# Swapping side chains on a minibinder against an L7ae-like protein

The target was the 50S ribosomal protein L7ae-like protein from Bacillota.

Target sequence: MIGDAERSKLQVGYKQAVRALNENKASKVFVAEDCDDHIKDGVSKIAMQSNTPVFFISTMKELGNMCKIEVGASCAVVLK

Starting minibinder: SEFEELKEKAVSITRENFGLDVAILAGTYFELLKMQAFEMAMLYSDAVLEHIKGSPEYYEEIKEIMEKALKLAKEAAANQ

The predicted pose of the binder on its target:
Amino acid sequence: MIGDAERSKLQVGYKQAVRALNENKASKVFVAEDCDDHIKDGVSKIAMQSNTPVFFISTMKELGNMCKIEVGASCAVVLK
Amino acid sequence: SEFEELKEKAVSITRENFGLDVAILAGTYFELLKMQAFEMAMLYSDAVLEHIKGSPEYYEEIKEIMEKALKLAKEAAANQ
């Protein structure tokens, strides 16, 4: 789901995702289903309002693995 | 719930037979239905079906599961 070319444009975290979405700089956003509901609902609504593709990942651990970090991630964004 | 059972079935079938990326699309469809984002959810169901169209038995089974989930989600929305 995240290609090699996209990895240089990957940003991890709620603040990073919201900022990129609000600035219309996000090409896609990932949200972990098991993160805090506030984070999940907030990022998802902003992504839908900006017509940005959203992908729900089963767990924060799996999303962290996809981002190649040693910790779980609540959300991540790939920049345009 | 019947909705969550449908989700687990669709995600499991797609993951086992078509891979993680297709399973993420299927799971995202269900999460968008829960958010009542019906138009956006249909884009994801179309994507799932496009990926599995070469397997007629799975195609019909997944299509039926997703249609049942849509009906349940719309009924829940109408009762609010």

Nothing was measured in a lab: every structure was computed, and every effect was judged from the predicted interface.

## Round 1: M40A

Binder M40, on helix 3, rested against target M48. The predicted call for M40A was greatly reduced binding, so the starting design remained the running best. The variant could not be placed reliably on the target, probably because alanine was too short to maintain that hydrophobic contact.

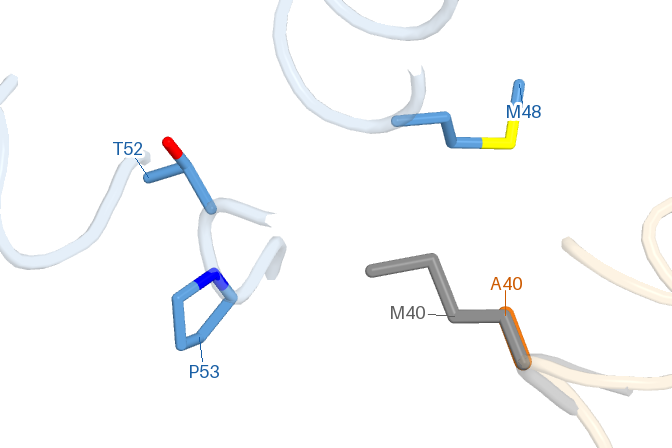
M40A laid onto the earlier pose near target M48, T52 and P53, with the old side chain gray, the new one orange and target residues blue. Throughout, dashed lines are the polar contacts of just the one model drawn; the text goes by what most predictions agree on, which may be fewer bonds.

## Round 2: R15K/L32A

Binder R15, on helix 1, formed a salt bridge with target E62, while L32 on helix 2 only grazed target M48, V54 and F56. Together the swaps loosened the modelled grip severely and were dropped. No dependable pose emerged. Either lysine's shorter reach or the lost leucine bulk could have been responsible.

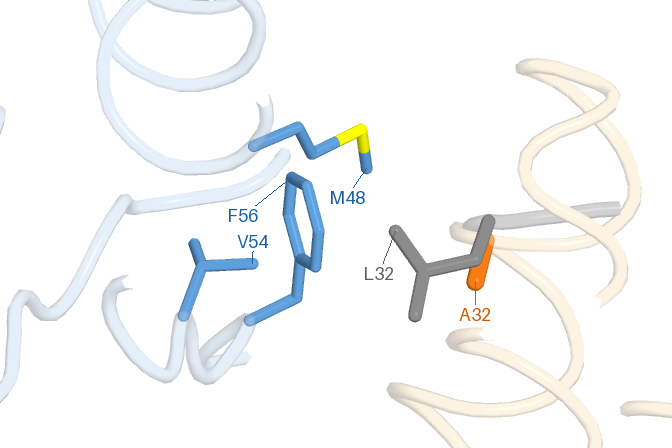
L32A with target M48, V54 and F56.

## Round 3: A37V

A37, in a binder loop, just brushed target M48. The computed verdict on A37V was an impaired binder, and alanine stayed. Valine actually made fuller contact with M48, so the contacts did not explain the loss.

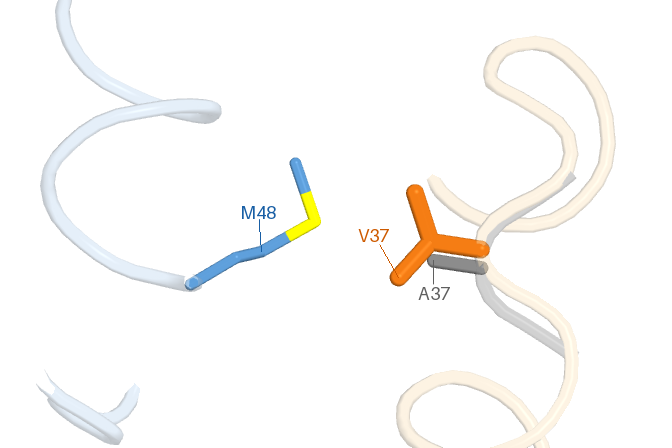
A37V beside target M48.

## Round 4: M35F/Y44R

Binder M35, on helix 2, lay against target S44 and M48. Y44, on helix 3, hydrogen-bonded to the backbone of target V54 and leaned on V54 and F55. Relative to the running best, M35F/Y44R made the predicted interaction far weaker and was discarded.

The binder adopted another pose, with F35 against target E6, R7, L10, F30 and M66, a backbone hydrogen bond from F35 to that R7, and binder R44 hydrogen-bonded to target S58. The original fit had apparently been disrupted, though neither swap could be blamed alone.

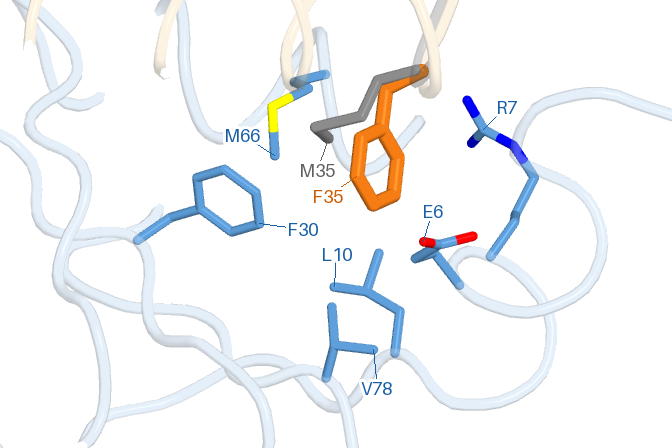
M35F, with the old binder laid onto the new pose, among target E6, R7, L10, F30 and M66.

## Round 5: R15M

This swap put a neutral side chain in place of the binder arginine that paired with target E62. The prediction was a large drop in binding, and arginine was retained. Methionine found no stable partner, and binder Y44 lost its packing against target V54. The salt bridge probably helped seat the wider interface.

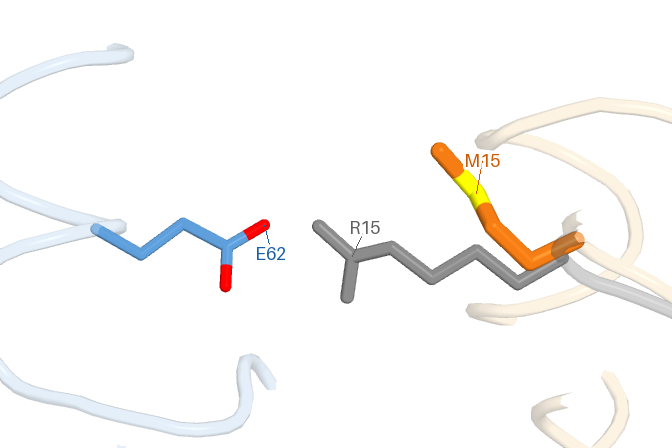
R15M with target E62.

## Round 6: D21F

Binder D21, on helix 2, touched target M1 and hydrogen-bonded to its backbone. With D21F the modelled grip became much looser, leaving the running best unchanged. The variant had no convincing placement. Phenylalanine's side chain could not supply that hydrogen bond, and its ring may have been hard to accommodate.

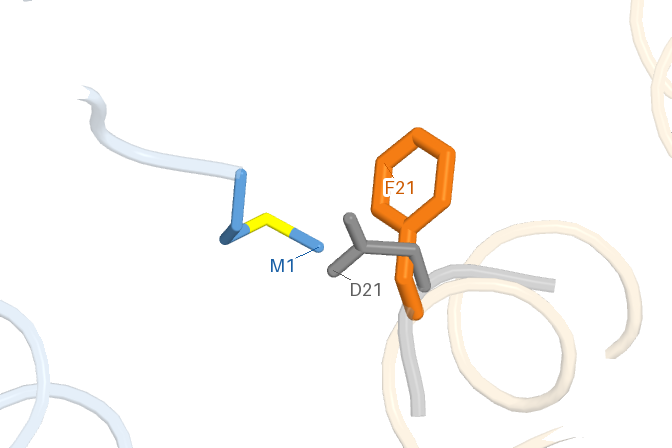
D21F beside target M1.

## Round 7: T28M

Binder T28, on helix 2, sat against F56 in a target strand and hydrogen-bonded to its backbone. T28M was predicted to be a badly impaired binder and was set aside. Its position on the target was uncertain. A longer side chain without a hydroxyl probably suited this close approach to the strand poorly.

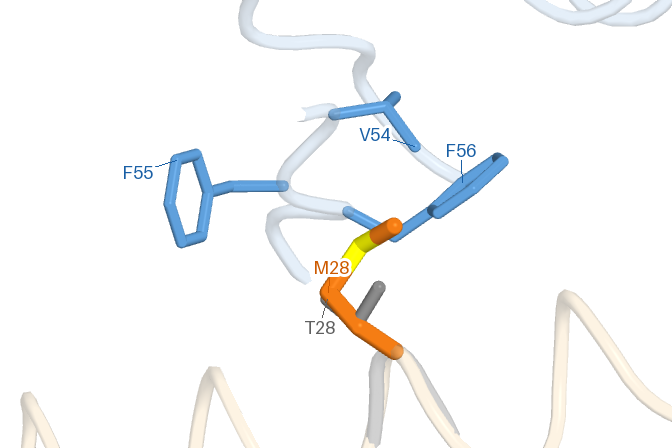
T28M laid onto the earlier pose, with target V54, F55 and F56.

## Round 8: M35N

Here binder M35, which contacted target S44 and M48, was changed on its own. Asparagine made the computed interaction far weaker than that of the running best and was not kept. It still reached M48 but no longer S44, suggesting that a short polar side chain covered too little of this target helix.

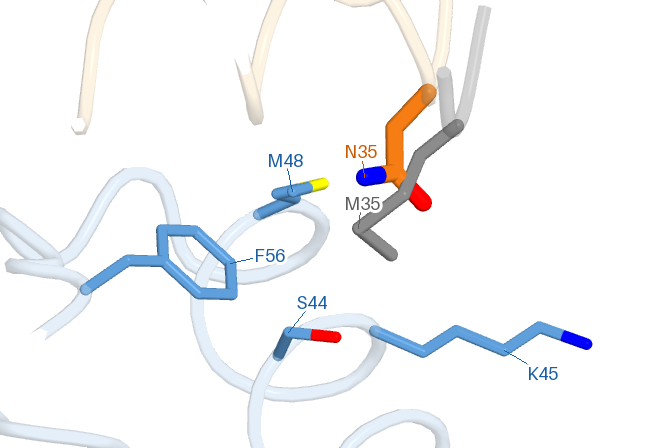
M35N with target S44, K45, M48 and F56.

## Round 9: T28W

Tryptophan replaced the binder threonine that hydrogen-bonded to the backbone of target F56. The predicted call was sharply reduced binding, so threonine stayed. As with methionine, no trustworthy pose was found, consistent with crowding, loss of the hydrogen bond, or both.

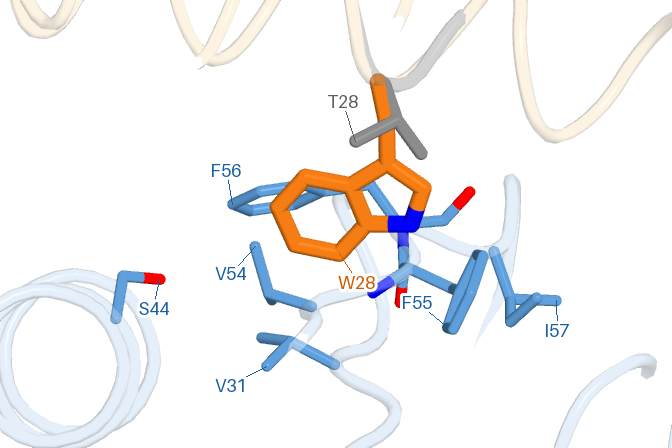
T28W laid onto the earlier pose, with target V31, S44 and V54 through I57.

## Round 10: E31M

Binder E31, on helix 2, touched target E33 and F56, placing two negative charges close together. E31M tightened the modelled grip and became the running best. Methionine kept both contacts, so the likely benefit was relief of the repulsion, along with a more hydrophobic neighbour for the F56 ring.

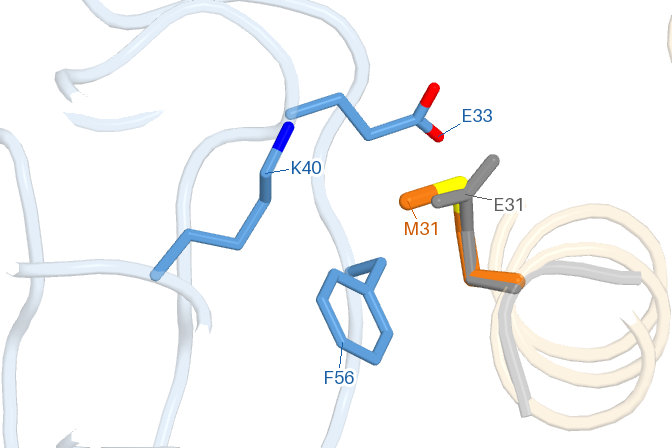
E31M with target E33, K40 and F56.

## Round 11: D21E/G27R

Binder D21 touched target M1 and bonded to its backbone, whereas G27, also on helix 2, had no consistent partner. The computed verdict on D21E/G27R was an improved binder, and both swaps joined E31M in the running best.

E21 still touched M1, here without the hydrogen bond. R27 formed a salt bridge with target E33 and lay along target F56, I57 and S58. Binder T28 also gained contact with target V54, although binder E4 came near the like-charged E33. Arginine's new contacts offered a plausible explanation, but neither swap was tested alone.

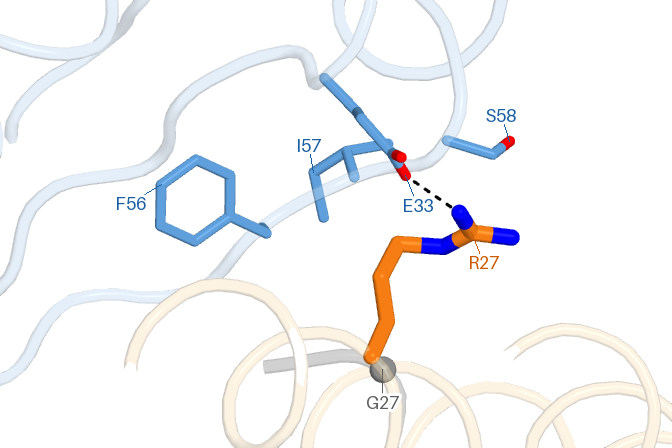
G27R with target E33, F56, I57 and S58.

## Round 12: A37N

In the running best, the binder's loop residue A37 now rested against target M48. A37N made the predicted interaction weaker and was dropped. Asparagine touched M48 too, so the contacts gave no clear reason. Since valine had also lost ground, the loop may have preferred a small residue.

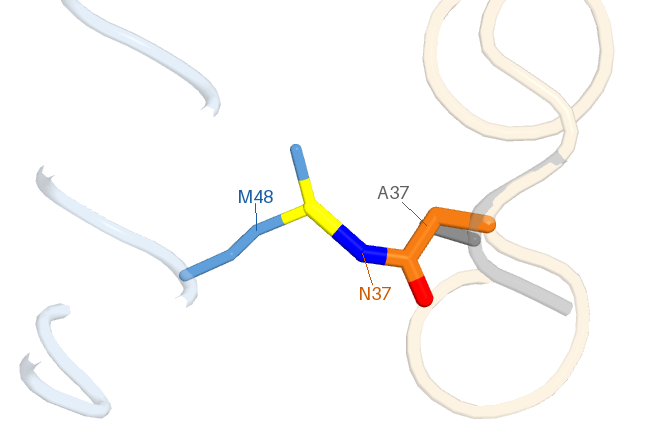
A37N beside target M48.

## Round 13: R27E

This swap reversed the charge of binder R27, which paired with target E33 and lay across F56, I57 and S58. Predicted binding fell steeply, and arginine was kept. Glutamate touched E33 and hydrogen-bonded to S58, but lost F56 and I57. Repulsion from E33 and reduced packing probably outweighed both the new bond and the separation of binder E4 from E33.

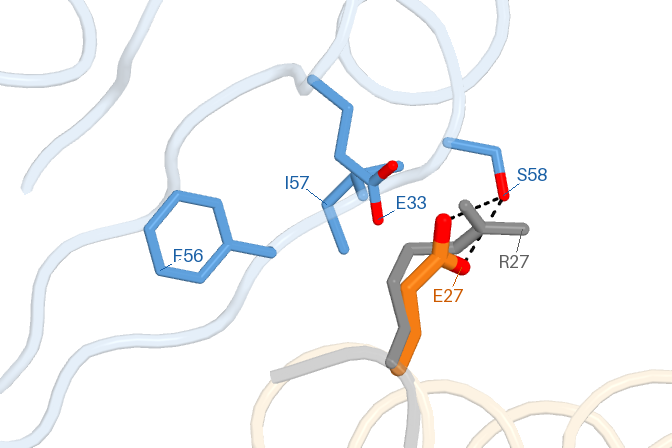
R27E with target E33, F56, I57 and S58.

## Round 14: Y44F

Binder Y44 set its ring against target V54 and F55 and bonded to the V54 backbone. Removing its hydroxyl with Y44F loosened the modelled grip, so tyrosine stayed. Phenylalanine retained only F55. Binder T28 lost target V54, and binder A37 lost target M48, though binder M35 picked up M48. The hydroxyl seemed to help hold the binder in register along the strand.

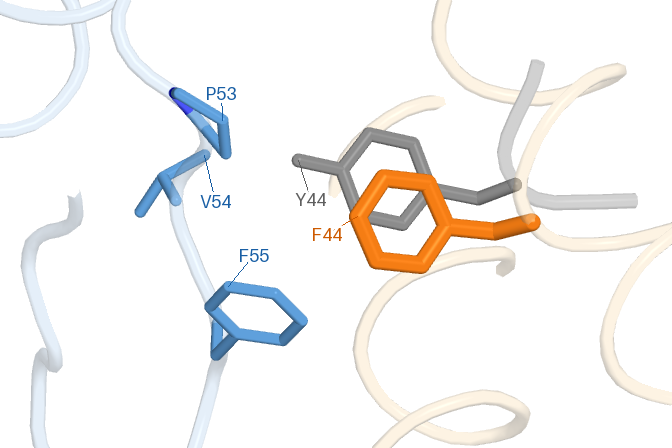
Y44F with target P53, V54 and F55.

## Round 15: M35Y

By this stage binder M35 contacted target S44 and F56. M35Y was predicted to be an improved binder and became the running best. Tyrosine kept both contacts, reached target M48 and D41, and hydrogen-bonded to D41. Elsewhere, binder L20 met target E62, binder L32 met M48, and binder E4 was no longer close to target E33.

A large ring with a polar tip probably spanned this helix as asparagine could not. The earlier phenylalanine had come with Y44R, so it did not separate the ring's contribution from the hydroxyl's.

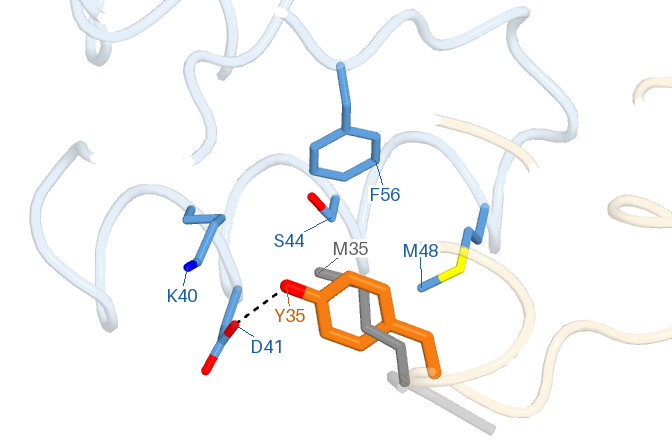
M35Y with target K40, D41, S44, M48 and F56.

## Round 16: T28Y

Binder T28 nestled against target V54 and F56, still bonded to the F56 backbone. Relative to the running best, T28Y made the computed interaction far weaker and was discarded. No reliable pose resulted. Tyrosine offered a hydroxyl, but presumably on a side chain too long and bulky to stand in for threonine.

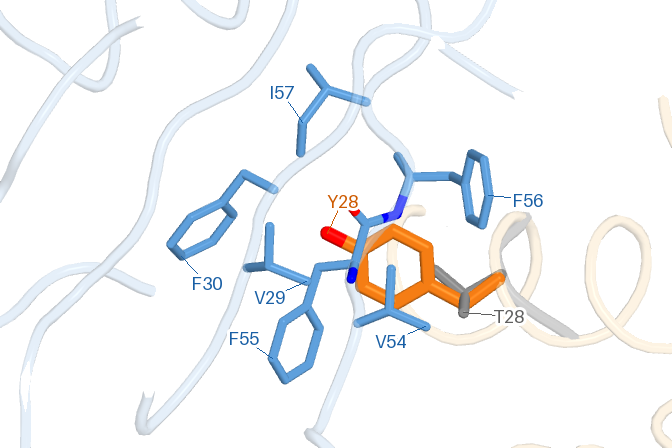
T28Y laid onto the earlier pose, with target V29, F30 and V54 through I57.

## The best design and what this target wants

The best design came from round 15 and carried D21E/G27R/E31M/M35Y. It was predicted to bind far better than the start, with a confidently modelled interface in which binder E21 did hydrogen-bond to the backbone of target M1.

Final sequence: SEFEELKEKAVSITRENFGLEVAILARTYFMLLKYQAFEMAMLYSDAVLEHIKGSPEYYEEIKEIMEKALKLAKEAAANQ

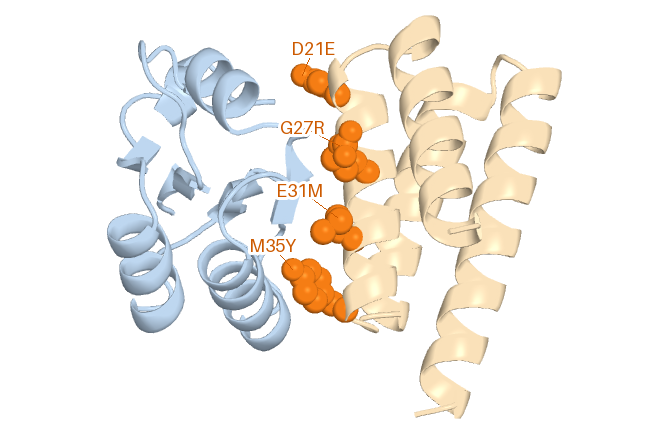
The final complex, with the target pale blue, the binder pale orange and the side chains changed by D21E/G27R/E31M/M35Y as orange spheres.

The predictions favored a binder that covered the target strand from V54 to I57 and hydrogen-bonded to its backbone, using a compact threonine at binder position 28 and a tyrosine at 44. Binder I24 and L25, never varied, supplied hydrophobic packing alongside. Against the target helix bearing D41, S44 and M48, the preferred binder residues were tyrosine at 35, a small alanine at 37 and a long, nonpolar methionine at 40.

Around that core, the predictions favored complementary chemistry: binder R15 opposite target E62, binder R27 and neutral M31 by target E33, which also paired with the unvaried binder K7, and an acidic residue at binder 21 beside target M1. On the binder, they argued against negative charge at 27 or 31, larger residues at 28 or 37, phenylalanine at 21, short side chains at 35 or 40, and giving up the charge at 15 or the hydroxyl at 44.